# Fitting a nanobody to a DUF488 family protein

A protein surface that mixes tryptophan rings with charged side chains makes competing demands. The rings favor nonpolar cover, while the charges must either stay in water or find polar partners. This is the problem that a bacterial DUF488 family protein poses for a nanobody. Every structure and outcome described here is computed, and none is a laboratory measurement.

Target sequence: MANIIYKRVYDLDESDRQRVLVDRLWPRGKSKEELNIIEWAKDITPSTELRQNYHKGKLVYLDFAAAYQRELENNDEAAAFIAKLNELLNNGDVTLTYTSKDVEHSHMPTLRNFIAKKIPR

Starting nanobody: QVQLQESGGGLVQPGGSLRLSCAASGTDFGLFDFGWYRQAPGKERELVASIDSEGDTDYAESVEGRFTISRDNVKNTLYLQMNSLKPEDTAMYYCRDEYTRSWGQGTQVTVSS

Numbering runs sequentially along each chain rather than by an antibody scheme. All replacements are in the binder, and each mutant is built on the running best.

At the start, the binder's CDR1 loop lies against target Trp26 and Trp40, CDR2 meets target Leu25, Arg28 and Arg51, and CDR3 reaches target Trp26, Ser31, Lys32 and Glu34.

## Thr57Pro

With Thr57Pro, the binder's predicted hold on the target tightens. Threonine and proline alike only graze target Arg28, but the neighboring binder Asp56 gains a backbone hydrogen bond to that arginine. Proline restricts backbone rotation and may settle CDR2 into a suitable shape. The mutant becomes the running best.

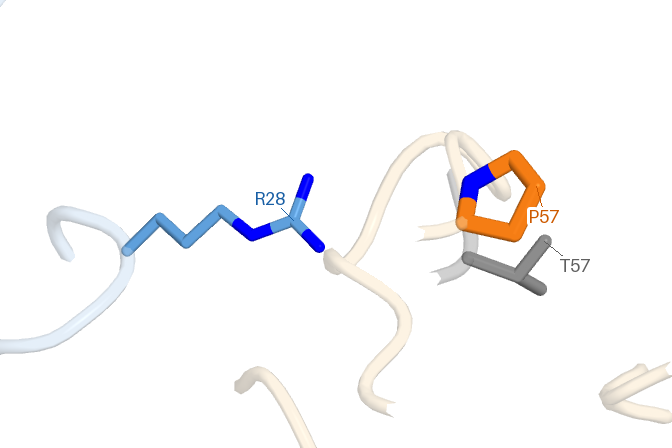
Thr57Pro beside target Arg28, with the old side chain gray, the new one orange and target residues blue. Each close-up shows one of several predicted models, with close polar atoms joined by dashes; some don't hold up in repeat predictions, and the text doesn't count them.

## Ser50Gly/Glu98Gln

The Ser50Gly/Glu98Gln mutant, as modelled, appears to be a weaker binder. Binder Ser50 hydrogen-bonds to target Arg28, whereas glycine hardly reaches it. Position 98 stays marginal to target Lys30 and Ser31. New salt bridges, from binder Asp58 to target Arg28 and binder Arg101 to target Glu33, evidently do not compensate, and the pair is discarded.

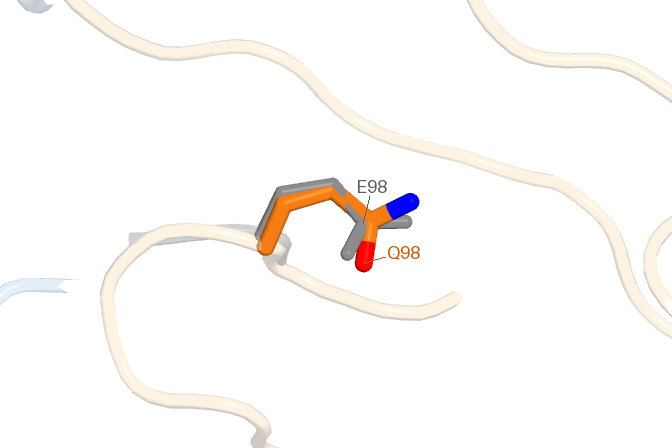
Glu98Gln, with no target residue near enough to be drawn.

## Phe32Asp/Tyr99Asn

Phe32Asp/Tyr99Asn is likely to be severely detrimental to binding. In the running best, binder Phe32 rests on target Trp26 and Trp40, and binder Tyr99 on target Trp26 and Lys32. The mutant has no reliable pose and is dropped. Small polar side chains probably make poor substitutes for this aromatic cover.

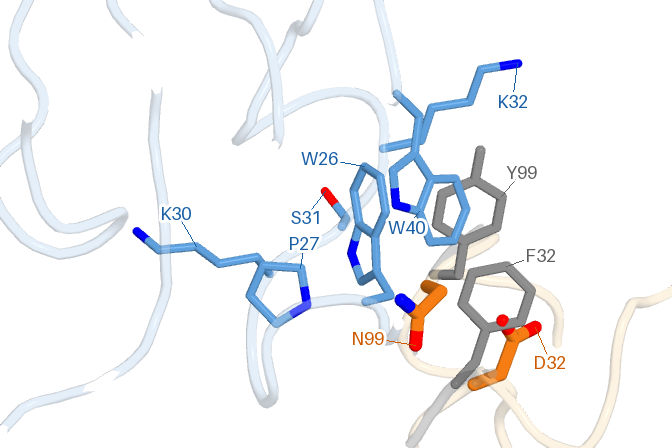
Phe32Asp/Tyr99Asn overlaid on the earlier pose, with target Trp26, Lys32 and Trp40 among the residues shown.

## Phe32Tyr/Asp52Tyr/Arg101Glu

Phe32Tyr/Asp52Tyr/Arg101Glu sharply decreases the predicted affinity and is not kept. It removes the groups that form salt bridges from binder Asp52 to target Arg28 and from binder Arg101 to target Glu34, and adds a hydroxyl near the target's tryptophans. Charge reversal beside Glu34 could be repulsive, but with no dependable pose the cause remains open.

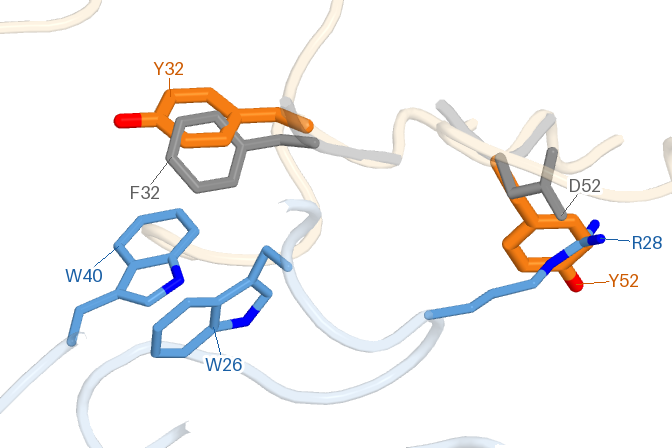
Phe32Tyr and Asp52Tyr overlaid on the earlier pose, near target Trp26, Arg28 and Trp40.

## Asp52Leu/Ser53Tyr

The Asp52Leu/Ser53Tyr mutant is expected to bind far less avidly than the running best. Leucine cannot reproduce aspartate's salt bridge to target Arg28, and tyrosine may be too bulky where serine fits against target Leu25. These remain inferences, since the modelled placement is uncertain. Both replacements are set aside.

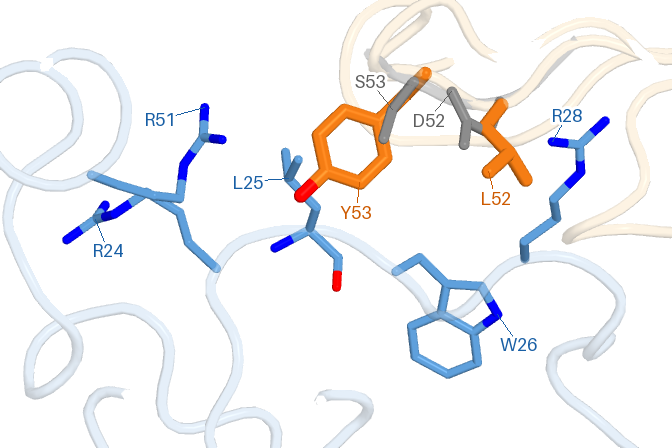
Asp52Leu/Ser53Tyr overlaid on the earlier pose, near target Arg24, Leu25, Trp26, Arg28 and Arg51.

## Asp52Gly/Tyr99Glu

Asp52Gly/Tyr99Glu gives a much worse predicted binder, again without a trustworthy pose. Glycine removes a carboxylate from target Arg28, and glutamate removes a ring from target Trp26. An acid might seem a good match for the nearby target Lys32, but it does not rescue this pair, which is discarded.

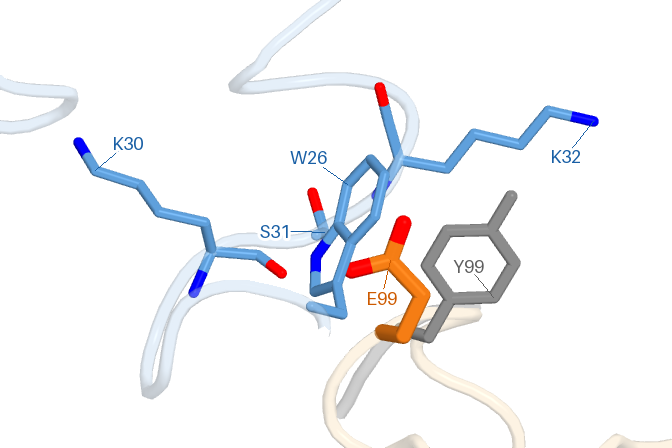
Tyr99Glu overlaid on the earlier pose, near target Trp26, Lys30, Ser31 and Lys32.

## Leu31Ile/Ser53Asp/Arg101Gly

With Leu31Ile/Ser53Asp/Arg101Gly, the predicted hold loosens greatly. The mutant reshapes a side chain that lies on target Trp40, places a charge by nonpolar target Leu25, and deletes the partner of target Glu34. Any of these could contribute, and no credible pose emerges to distinguish them. The running best still carries only Thr57Pro.

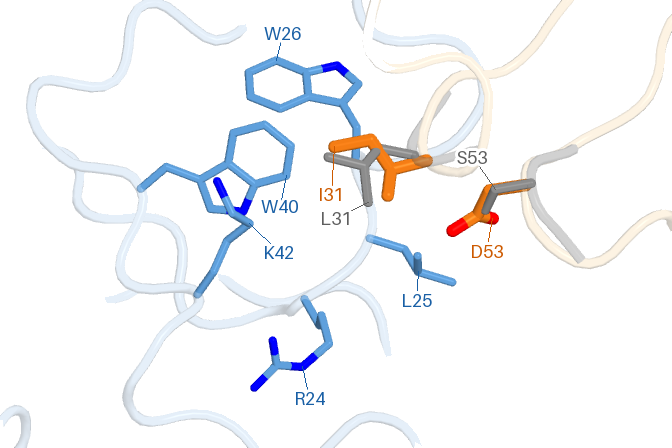
Leu31Ile and Ser53Asp overlaid on the earlier pose, near target Arg24, Leu25, Trp26, Trp40 and Lys42.

## Asp33Asn/Asp58Glu

The modelled Asp33Asn/Asp58Glu mutant is seemingly a stronger binder. Binder Asp33 lies against target Arg28 and bonds to the backbone of target Gly29; asparagine bonds instead to the backbone of target Trp26 and Pro27. Its amide can donate hydrogen bonds, as a carboxylate cannot. At position 58, the longer glutamate turns a glancing contact with target Arg28 into packing and a salt bridge.

Elsewhere, binder Glu54 gains a hydrogen bond to target Gln52, while binder Leu31 loses its backbone bond to target Trp26 and binder Asp52 its packing on Arg28. Both replacements are carried forward.

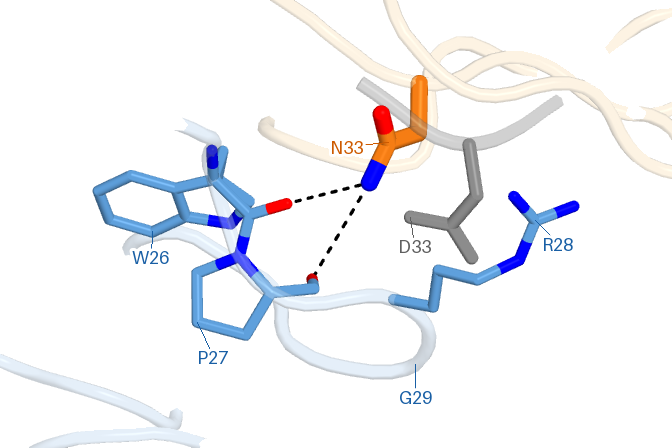
Asp33Asn beside target Trp26, Pro27, Arg28 and Gly29.

## Glu58Ile

Glu58Ile is likely to be roughly neutral for binding. Isoleucine still lies against target Arg28 but forms no salt bridge. Binder Asp52 regains its packing on that arginine, while binder Ser50 loses its backbone bond to it. The charge at 58 thus seems dispensable, though the running best retains glutamate.

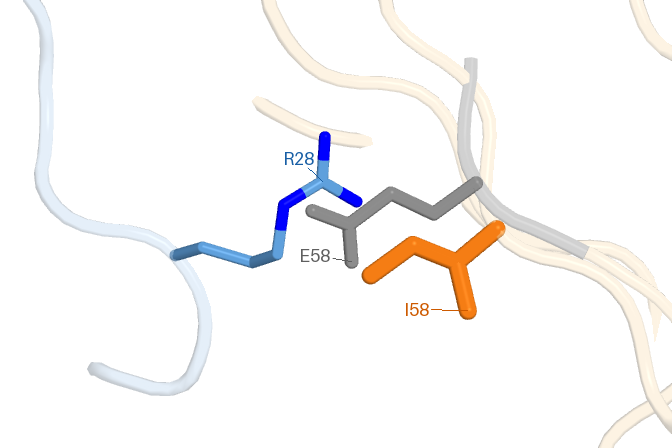
Glu58Ile beside target Arg28.

## Ser50Gly/Glu98Ile

Ser50Gly/Glu98Ile decreases the computed affinity and is dropped. Isoleucine gains packing on target Gly29, and binder Leu31 and Asp52 make added contacts. However, Gly50 loses steady contact with the target, binder Glu58 no longer packs on target Arg28, and binder Arg101 loses its salt bridge to target Glu34. Both Ser50Gly mutants fare worse, which implicates the serine without isolating it.

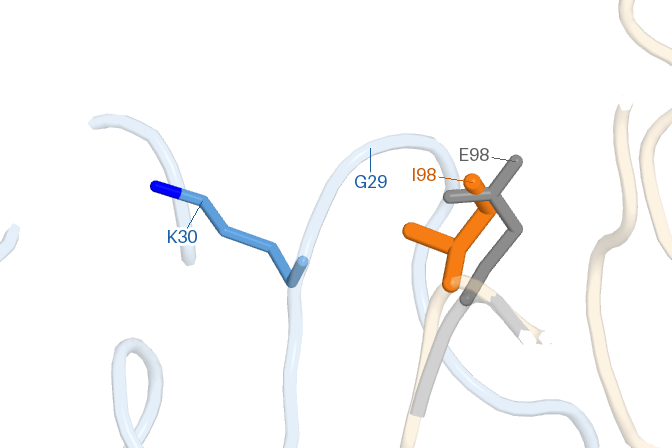
Glu98Ile beside target Gly29 and Lys30.

## Ser53Asn/Glu58Thr/Tyr99Pro

The Ser53Asn/Glu58Thr/Tyr99Pro mutant is predicted to bind far less avidly and is not adopted. Asn53 only brushes the target, and Thr58 gives up both packing and charge pairing with target Arg28. Pro99 preserves tyrosine's contacts with target Trp26 and Lys32, but binder Asn33 loses its bond to target Pro27 and binder Ser50 its backbone bond to Arg28. The damage may be spread across the interface.

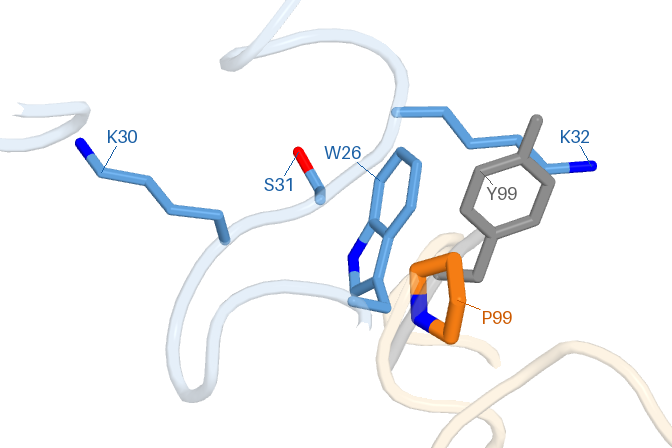
Tyr99Pro beside target Trp26, Lys30, Ser31 and Lys32.

## Phe32Ile

Phe32Ile brings essentially no change in predicted binding. Isoleucine stays on target Trp40 but leaves Trp26. Possibly in compensation, binder Leu31 recovers its backbone bond to target Trp26 and binder Asp28 forms a salt bridge with target Lys42. A nonpolar side chain without a ring appears sufficient here, though Phe32 stays in the running best.

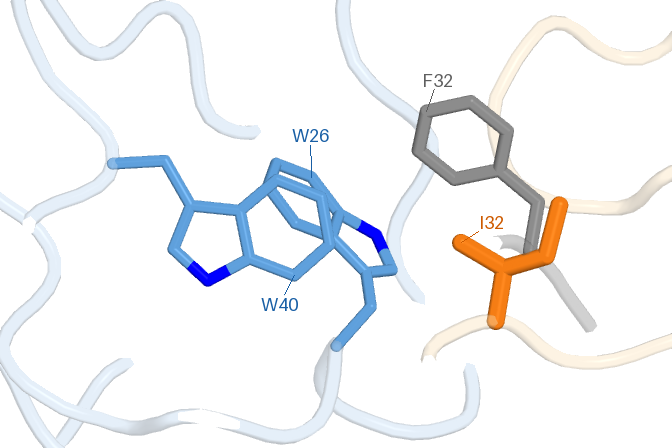
Phe32Ile beside target Trp26 and Trp40.

## Asp28Glu/Gly30Ala/Ser53Gly

With Asp28Glu/Gly30Ala/Ser53Gly, the modelled hold tightens. The new side chains barely engage: Glu28 grazes target Lys42, while Ala30 and Gly53 skim target Leu25. The benefit may be indirect, since binder Leu31 regains its backbone bond to target Trp26 and packs on Lys42, and binder Asp52 again packs on target Arg28. Binder Glu54 loses its bond to target Gln52. All three replacements join the running best, with no way to divide the credit.

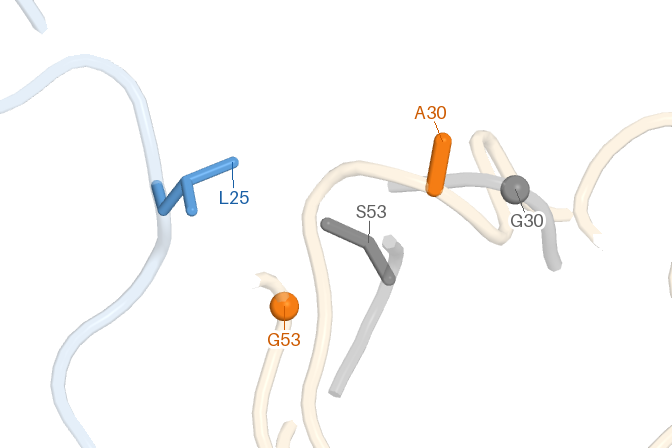
Gly30Ala and Ser53Gly beside target Leu25.

## Tyr99Arg

The Tyr99Arg mutant appears weaker in the modelled complex. Arginine keeps the packing on target Trp26 and Lys32 and the backbone bond to Lys32, but brings a positive charge close to that lysine. Repulsion, perhaps together with loss of the ring, is the likely cost. Tyrosine stays.

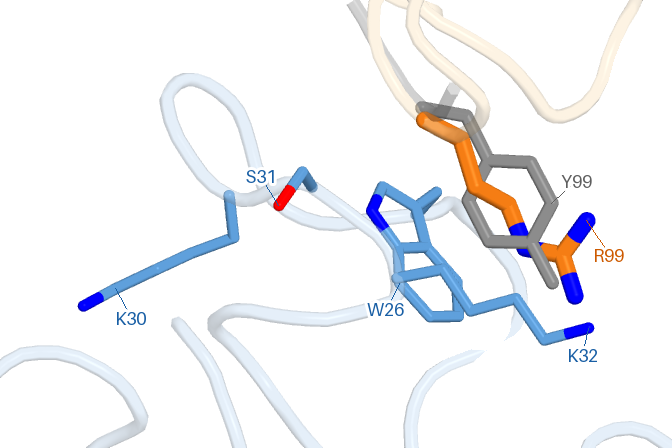
Tyr99Arg beside target Trp26, Lys30, Ser31 and Lys32.

## Glu54Asp

Glu54Asp is likely to be about neutral for binding. The shorter acid no longer packs on target Leu25, but keeps the salt bridge to target Arg51 and the contact with target His55. Either length seems to serve, and glutamate is retained.

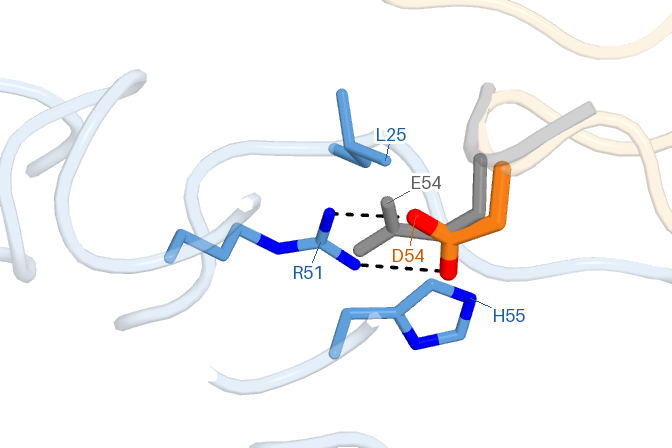
Glu54Asp beside target Leu25, Arg51 and His55.

## Asp52Glu

Asp52Glu lowers the predicted affinity and is rejected. Glutamate still packs on target Arg28 and pairs with its charge, but binder Ser50 loses its backbone bond to that arginine and binder Glu54 its packing on target His55. The extra methylene probably displaces neighboring parts of CDR2.

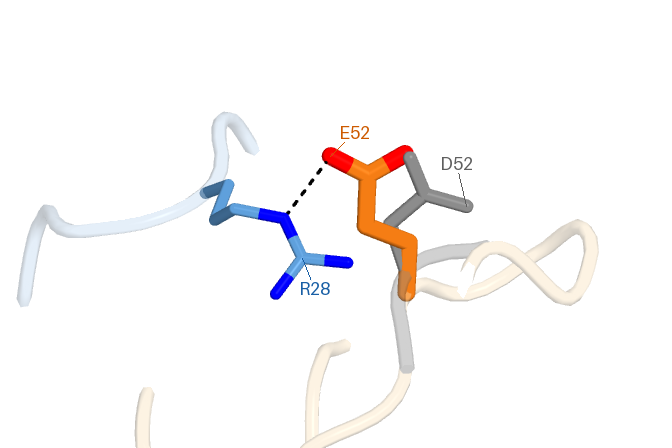
Asp52Glu beside target Arg28.

## What the target asks of a binder

The best design overall carries Asp28Glu/Gly30Ala/Asp33Asn/Ser53Gly/Thr57Pro/Asp58Glu. It is predicted to bind far better than the starting nanobody, with a confidently modelled interface.

Final nanobody: QVQLQESGGGLVQPGGSLRLSCAASGTEFALFNFGWYRQAPGKERELVASIDGEGDPEYAESVEGRFTISRDNVKNTLYLQMNSLKPEDTAMYYCRDEYTRSWGQGTQVTVSS

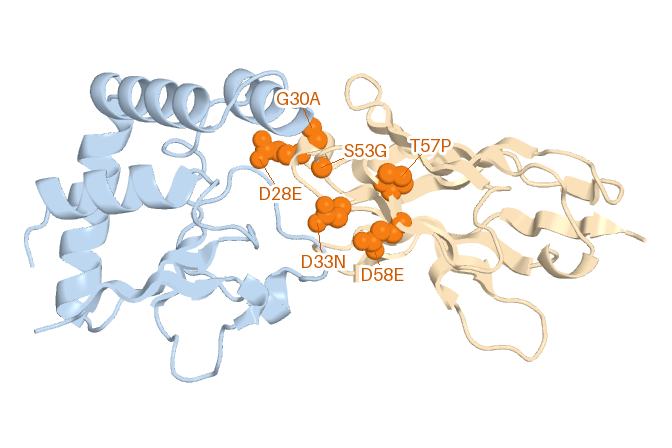
The final complex, with the target pale blue, the binder pale orange and the side chains that differ from the start as orange spheres.

The predictions favor surrounding target Arg28 with well-placed partners: serine at binder position 50, aspartate at 52, and a backbone bond from 56 next to Pro57. Position 58 accepts glutamate or isoleucine. Target Trp26 and Trp40 are best covered by binder Leu31, a nonpolar residue at 32 and tyrosine at 99, with binder Asn33 bonding to the target backbone. At the edges, the favored design pairs an acid at binder position 54 with target Arg51, and binder Arg101 with target Glu34.

Single replacements argue against a longer acid at binder position 52 and a positive charge at 99. Combined replacements suggest, less firmly, avoiding glycine at 50, a charge at 32, anything larger than serine at 53, and loss of the carboxylate at 52 or the arginine at 101.